User: Which surface does this 78-residue minibinder cover on its target, RNA polymerase subunit sigma-70 from Bacillus?

Target: MSRPADQIEKIYEEYFQEITKYLYRRTGNMETAKDLAQDVFMKALHGLSSFKGHSSMKTWLYTIAYHTFVNDYRRKIKWTFTNVEEIDFLEQQSFRTPEDHIEKQADIERLWHHIYQLKDSYREVLILRDIQELSYEEVAEILNWTLSKVKTTLHRARLELKRMLHCEEFNK

Starting binder: MSLSELERNKAYVLYGFIKEFRELGLSKESATRFALKMVKNASPEYIRFLGIALAKKFGLSEELIKKLAKMVEEFEKQ

This is the structural model for those sequences.
Amino acid sequence: MSRPADQIEKIYEEYFQEITKYLYRRTGNMETAKDLAQDVFMKALHGLSSFKGHSSMKTWLYTIAYHTFVNDYRRKIKWTFTNVEEIDFLEQQSFRTPEDHIEKQADIERLWHHIYQLKDSYREVLILRDIQELSYEEVAEILNWTLSKVKTTLHRARLELKRMLHCEEFNK
Amino acid sequence: MSLSELERNKAYVLYGFIKEFRELGLSKESATRFALKMVKNASPEYIRFLGIALAKKFGLSEELIKKLAKMVEEFEKQ
Repeated sequence: MSRPADQIEKIYEEYFQEITKYLYRRTGNMETAKDLAQDVFMKALHGLSSFKGHSSMKTWLYTIAYHTFVNDYRRKIKWTFTNVEEIDFLEQQSFRTPEDHIEKQADIERLWHHIYQLKDSYREVLILRDIQELSYEEVAEILNWTLSKVKTTLHRARLELKRMLHCEEFNK
Repeated sequence: MSLSELERNKAYVLYGFIKEFRELGLSKESATRFALKMVKNASPEYIRFLGIALAKKFGLSEELIKKLAKMVEEFEKQ
């Protein structure tokens, strides 16, 4: 019978790359994403004895990852730069798509450009549901939203992204 | 004895992770294996920052530092 602490290595091996990829899509920087992922798994280890199993391990790790990004990364950036011009610059830089994507298509880069221009709630739900392919129920748990709010917000996010893409294509 | 700054920091970080994992209930073997994986996956800047902090906290002998650094080097070659 394995202790919860002994399970963390297996959990790390199973989820480290997926959590790192999620954090990469939030930060745009692989080294930052790996370091945040290390913090996620340290937090998971310390919280594992308190994990009651009401959510899946996957959903629980994503919840830790989401809050690690929001609380540790975004807050640090906001605190360091109080100048409005610097804040705008960092928001553009912090949310760019990864450079080493297998497909470096102009259309893919434009898609990520538009995703990063969405308001925070739209971007968050799109990344979790449409990019990371988590279920509606998993997304609701991670964001602490009702299932109805997830579905409604995602629908609106998809419509806004479509509008941005159609507007860009029409103006070309 | 001419360990680089990075190699010394990796030894301190390895020690700190092993100690933390042992206190949380991992066996010596599991704590060591997991700690080695975490060191391998960390950026050099993360290792430098954490290693400097741990070096202020722990006074490790040069003998232990060399042993831990060698363990990291051997693991990273796999």

Expert: It covers a largely helical face, where the target's Ile8, Tyr12, Phe16, Met42 and Leu45 offer hydrophobic surface and its Glu9, Glu13, Asp35 and Asp39 supply negative charge. All structures and binding changes here are computed predictions, not measurements. Each variant is compared with the parent, the best design so far.

User: What does L26V do?

Expert: It is predicted to boost binding greatly. In a binder loop, Leu26 touches target Ala5, while the shorter valine also meets target Leu45. Next door, binder Ser27 gains hydrogen bonds to target Asp6, although binder Met38 loses some contacts. The smaller side chain may let the loop settle closer. This variant becomes the parent.

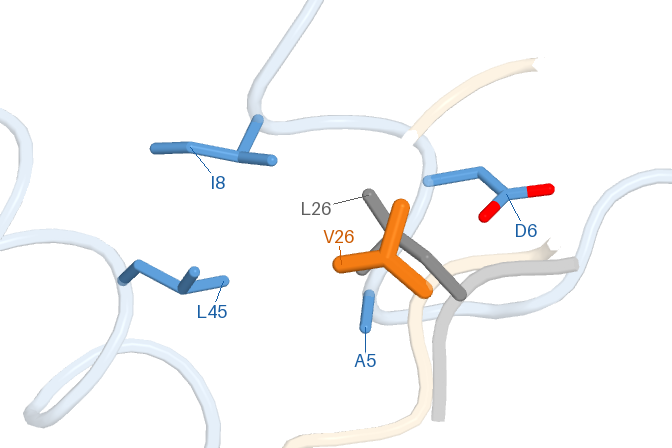
L26V is shown near target Ala5, Asp6, Ile8 and Leu45, with the old side chain gray, the new one orange and target residues blue. The close-ups each come from a single predicted structure, whose polar contacts are dashed; the discussion ignores those that don't recur across predictions.

User: What about F17Y/L54A?

Expert: The calculation favors the pair. In the binder's first helix, Tyr17 keeps phenylalanine's contact with target Met42 and adds target Phe81. In the third, Ala54 also meets Phe81, whereas leucine has no steady partner. Binder Phe49 gains target Lys78 as well. Trimming the leucine may make room for this target loop, but neither substitution can be credited alone. Both are carried forward.

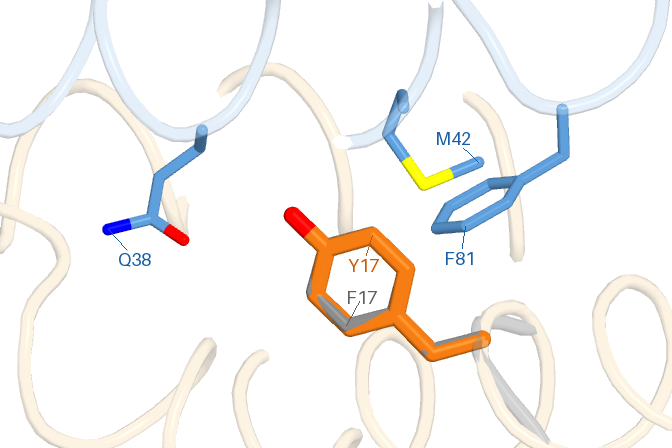
F17Y appears beside target Gln38, Met42 and Phe81, with the old binder laid onto the new pose.

User: How does E20W/M38F fare?

Expert: It ranks far worse. In the parent, binder Glu20 touches target Met42 and hydrogen-bonds to target His46, while binder Met38 nestles among target Tyr12, Gln38 and Met42. Rigid rings may fit poorly where flexible chains lie, but the variant has no reliable pose to confirm that.

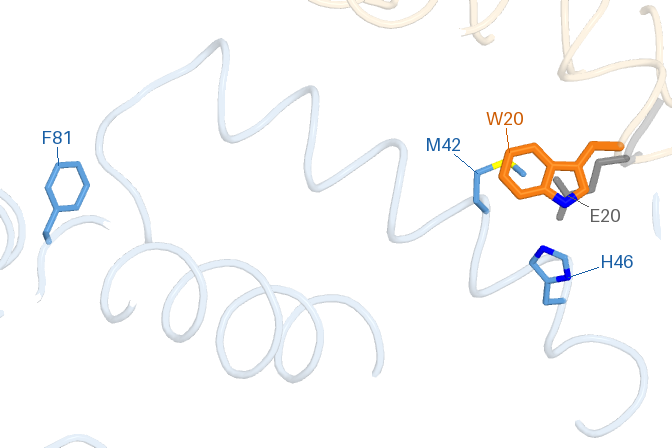
E20W is shown with target Met42, His46 and Phe81.

User: And A42I?

Expert: This substitution is predicted to be very harmful. The binder's loop residue Ala42 only grazes target Asp35 and Gln38. Isoleucine rests against Gln38, but binder Tyr46 loses that same partner, and binder Val26 loses target Leu45. The added bulk probably nudges the binder out of position.

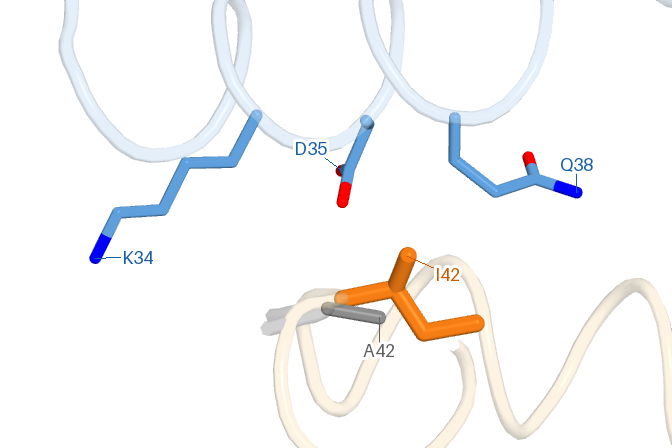
A42I is drawn with target Lys34, Asp35 and Gln38.

User: What happens with G25R/K37N?

Expert: The result is a much poorer predicted binder. Lys37, on the binder's second helix, forms salt bridges with target Glu9 and Glu13, while the short, neutral asparagine merely brushes target Tyr12. Binder Arg25, like the glycine it replaces, hardly engages the target, and binder Ser27 loses its hydrogen bonds to target Asp6. Lost charge pairing and a disturbed loop could both contribute.

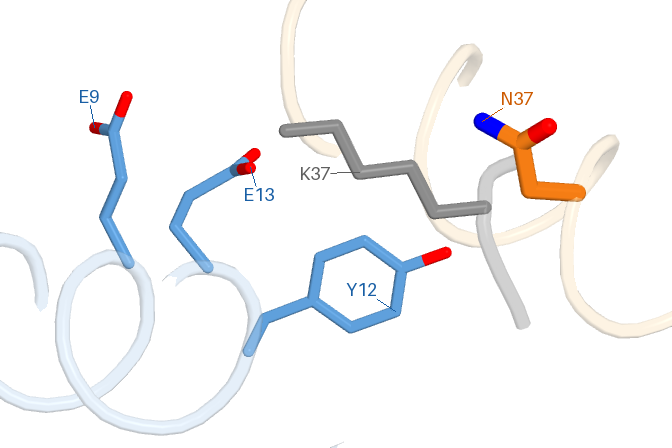
K37N appears with target Glu9, Tyr12 and Glu13.

User: How about L24F/V26D/E45T?

Expert: The calculation strongly disfavors it. In the parent, binder Leu24 lies against target Leu45 and His46, binder Val26 meets target Ala5 and Leu45, and binder Glu45 has no steady contact. The variant's placement is uncertain, so the cost of putting aspartate beside nonpolar surface is only a plausible explanation.

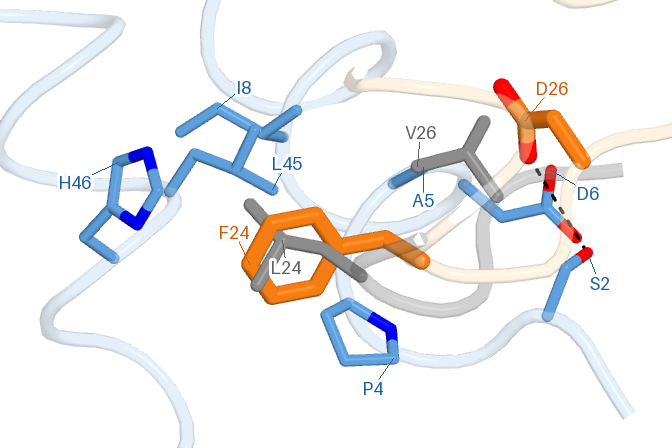
L24F and V26D are shown with target residues including Ala5, Asp6, Leu45 and His46.

User: What does G25L/K37H/A42T give?

Expert: It is predicted to diminish binding sharply. No dependable pose emerges. Histidine, shorter and mostly uncharged, is unlikely to reproduce binder Lys37's salt bridges to target Glu9 and Glu13. The other substitutions enlarge small binder loop residues that only skim the target, which may add crowding.

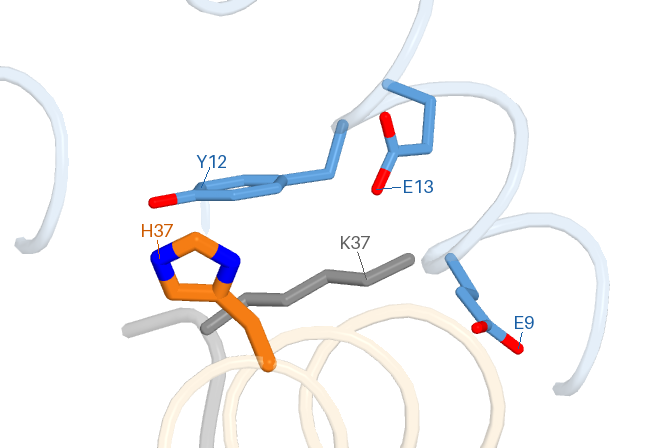
K37H is drawn near target Glu9, Tyr12 and Glu13, with the variant laid onto the parent's pose.

User: And M38S/N41Y?

Expert: This pair ranks far worse than the parent. Serine is probably too small to fill binder Met38's place among target Tyr12, Gln38 and Met42. Tyrosine may be too large to replace binder Asn41, which hydrogen-bonds to target Tyr12 and leans on target Phe16. The new contacts cannot be modelled with confidence.

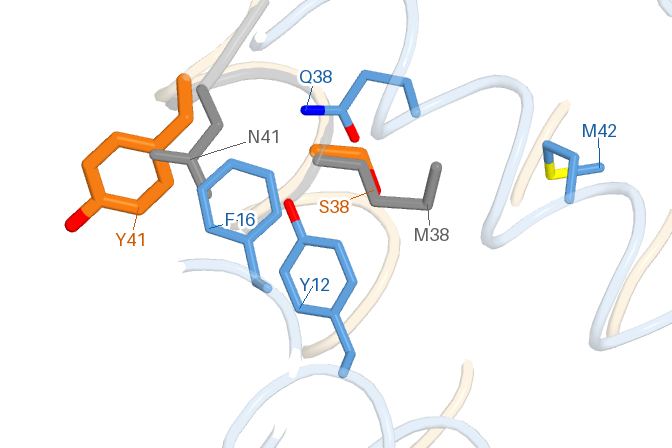
M38S/N41Y is laid onto the parent's pose beside target Tyr12, Phe16, Gln38 and Met42.

User: What is the prediction for N41I/E45W?

Expert: It is expected to be very harmful. Binder Ile41 touches target Phe16 and Gln38 but cannot make asparagine's hydrogen bond to target Tyr12. Binder Trp45, replacing an unengaged glutamate, reaches target Lys78, Ile87, Glu91 and Gln92, with a hydrogen bond to Glu91. Meanwhile, binder Val26, Ser27 and Arg33 lose contacts. The new patch apparently fails to repay losses across the existing interface.

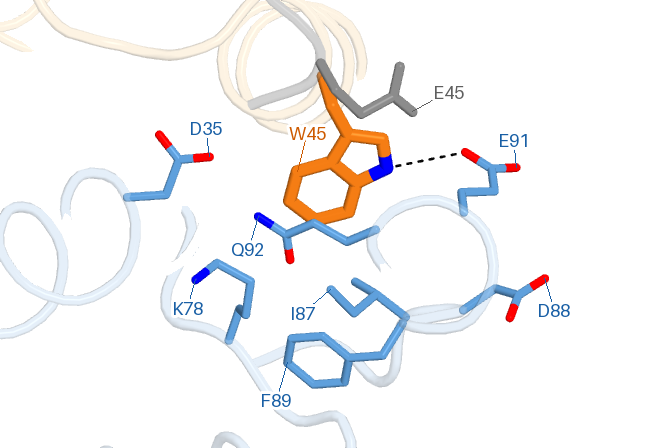
E45W appears with target residues including Lys78, Ile87, Glu91 and Gln92.

User: How does Y17R/S27G compare?

Expert: It ranks worse. Binder Arg17 retains target Met42 but loses tyrosine's contact with target Phe81. Binder Gly27 keeps the backbone hydrogen bond to target Asp6 but lacks the one from serine's hydroxyl. Binder Phe49 also leaves target Lys78 and Thr80. Either the missing ring or the missing hydroxyl could matter.

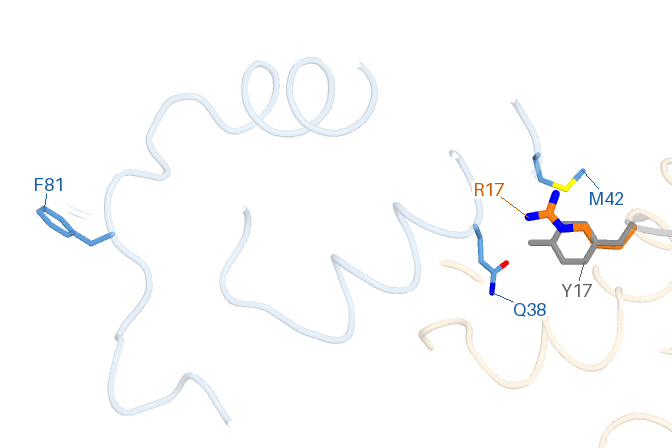
Y17R is shown with target Gln38, Met42 and Phe81.

User: What about F34L/Y46Q?

Expert: It is predicted to be harmless, ranking about level with the parent. Binder Leu34 covers target Ile8, Glu9 and Tyr12 just as phenylalanine does, suggesting that a ring is unnecessary there. Binder Gln46 keeps tyrosine's contact with target Asp35, gives up target Gln38 and Asp39, and hydrogen-bonds to target Lys78. Neither substitution is adopted from this variant.

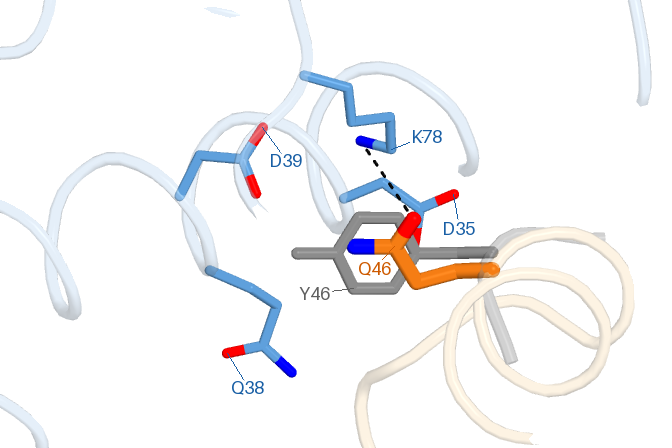
Y46Q is drawn with target Asp35, Gln38, Asp39 and Lys78.

User: And E20T/L24N/F34L?

Expert: This is a better predicted binder. Binder Thr20 still touches target Met42, and binder Asn24 still touches target Leu45, but both positions let go of target His46. Binder Leu34 keeps phenylalanine's partners, while binder Val26 loses target Leu45. These contacts do not explain the gain. The variant becomes the parent, with all three substitutions.

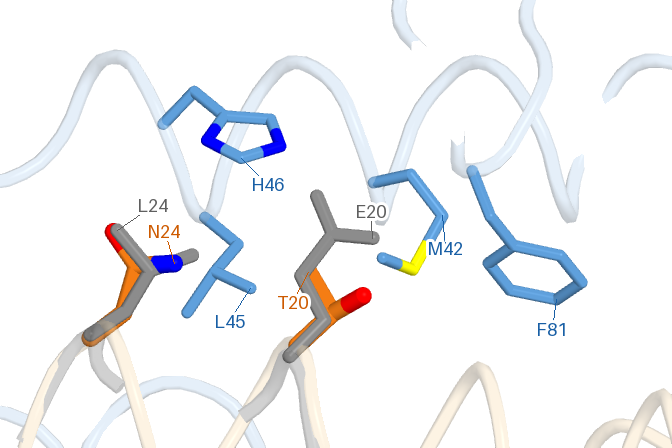
E20T and L24N appear with target Met42, Leu45, His46 and Phe81.

User: What does V26L/S30K/N41D do?

Expert: It is strongly disfavored by the calculation. Binder Leu26 keeps target Ala5 and trades target Asp6 for Ile8. Binder Ser30 touches target Asp6 and hydrogen-bonds to target Glu9, yet lysine scarcely meets either, despite its complementary charge. Binder Asp41 preserves asparagine's contacts but brings negative charge to an acidic face. Binder Ser27, Arg33 and Leu34 lose contacts too, so the larger residues at 26 and 30 may unseat this end.

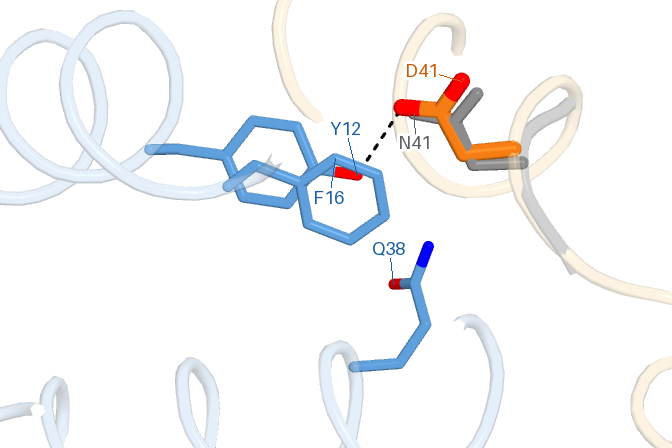
N41D is shown with target Tyr12, Phe16 and Gln38.

User: How does N41I/E45I/A54W fare?

Expert: Predicted binding is greatly diminished. Binder Ile41 again touches target Phe16 and Gln38 without the hydrogen bond to target Tyr12, and binder position 45 remains unengaged. Binder Trp54 loses alanine's contact with target Phe81, and binder Val13 and Tyr17 lose that ring too. Tryptophan may block its pocket, though the effect cannot be separated from the other substitutions.

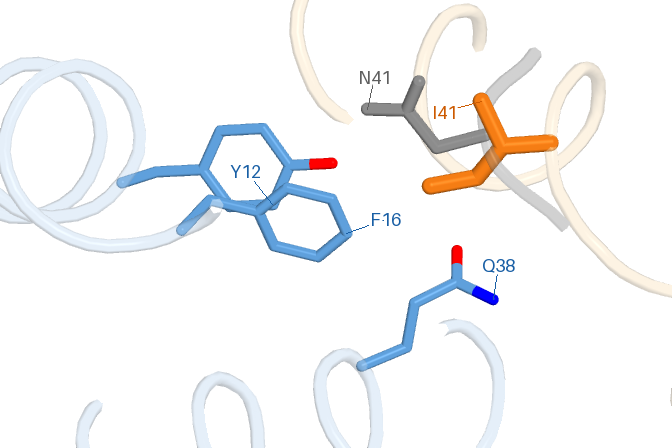
N41I is drawn with target Tyr12, Phe16 and Gln38.

User: What about S43K/L50Y?

Expert: It is a far poorer predicted binder. In the parent, binder Ser43 touches target Glu31 and hydrogen-bonds to target Asp35 through both backbone and side chain, while binder Leu50 rests on target Thr80 and Phe81. Larger residues may disrupt these close fits, but the variant's pose is too uncertain to tell.

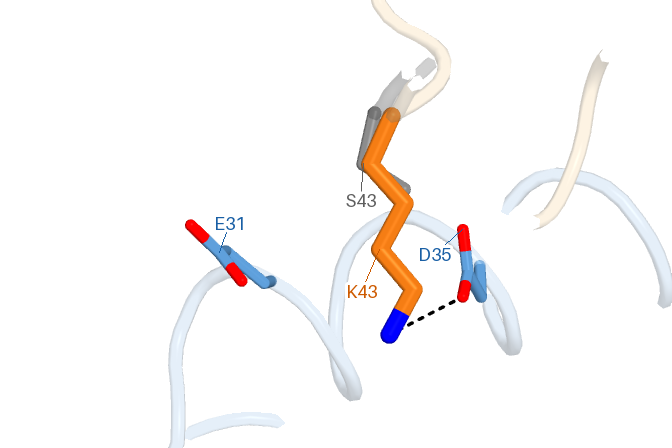
S43K appears with target Glu31 and Asp35.

User: Which design ranks best overall, and what does this target want?

Expert: The best carries F17Y/E20T/L24N/L26V/F34L/L54A and ranks far better than the start.

Its sequence is: MSLSELERNKAYVLYGYIKTFRENGVSKESATRLALKMVKNASPEYIRFLGIAAAKKFGLSEELIKKLAKMVEEFEKQ

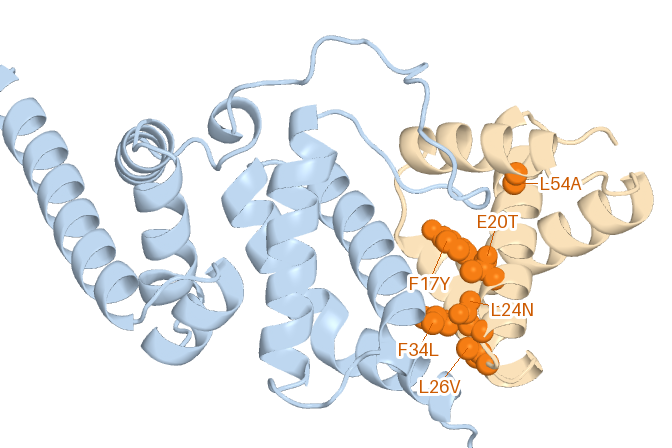
The final complex shows the target in pale blue, the binder in pale orange and the side chains that differ from the start as orange spheres.

The predictions favor a hydrophobic center, with binder Tyr17, Phe21, Leu34 and Met38 covering target Ile8, Tyr12, Met42 and Leu45. Either leucine or phenylalanine appears to serve at binder position 34. Binder Val13, Tyr17, Leu50 and a small Ala54 accommodate target Phe81.

Around that center, they favor precisely placed polar groups: binder Ser27 and Ser30 for target Asp6 and Glu9, positively charged binder Arg33 and Lys37 for target Glu9 and Glu13, binder Asn41 for target Tyr12, and binder Ser43 for target Asp35. Contact with target His46 appears dispensable.

The clearest predicted preferences are for compact binder loop residues, with valine over leucine at 26 and alanine over isoleucine at 42. More tentatively, because these substitutions come in groups, the predictions favor keeping the charge at 37 and avoiding added bulk at 30, 43 and 54, acids at 26 and 41, and any exchange of Asn41's hydrogen bond for more hydrophobic contact.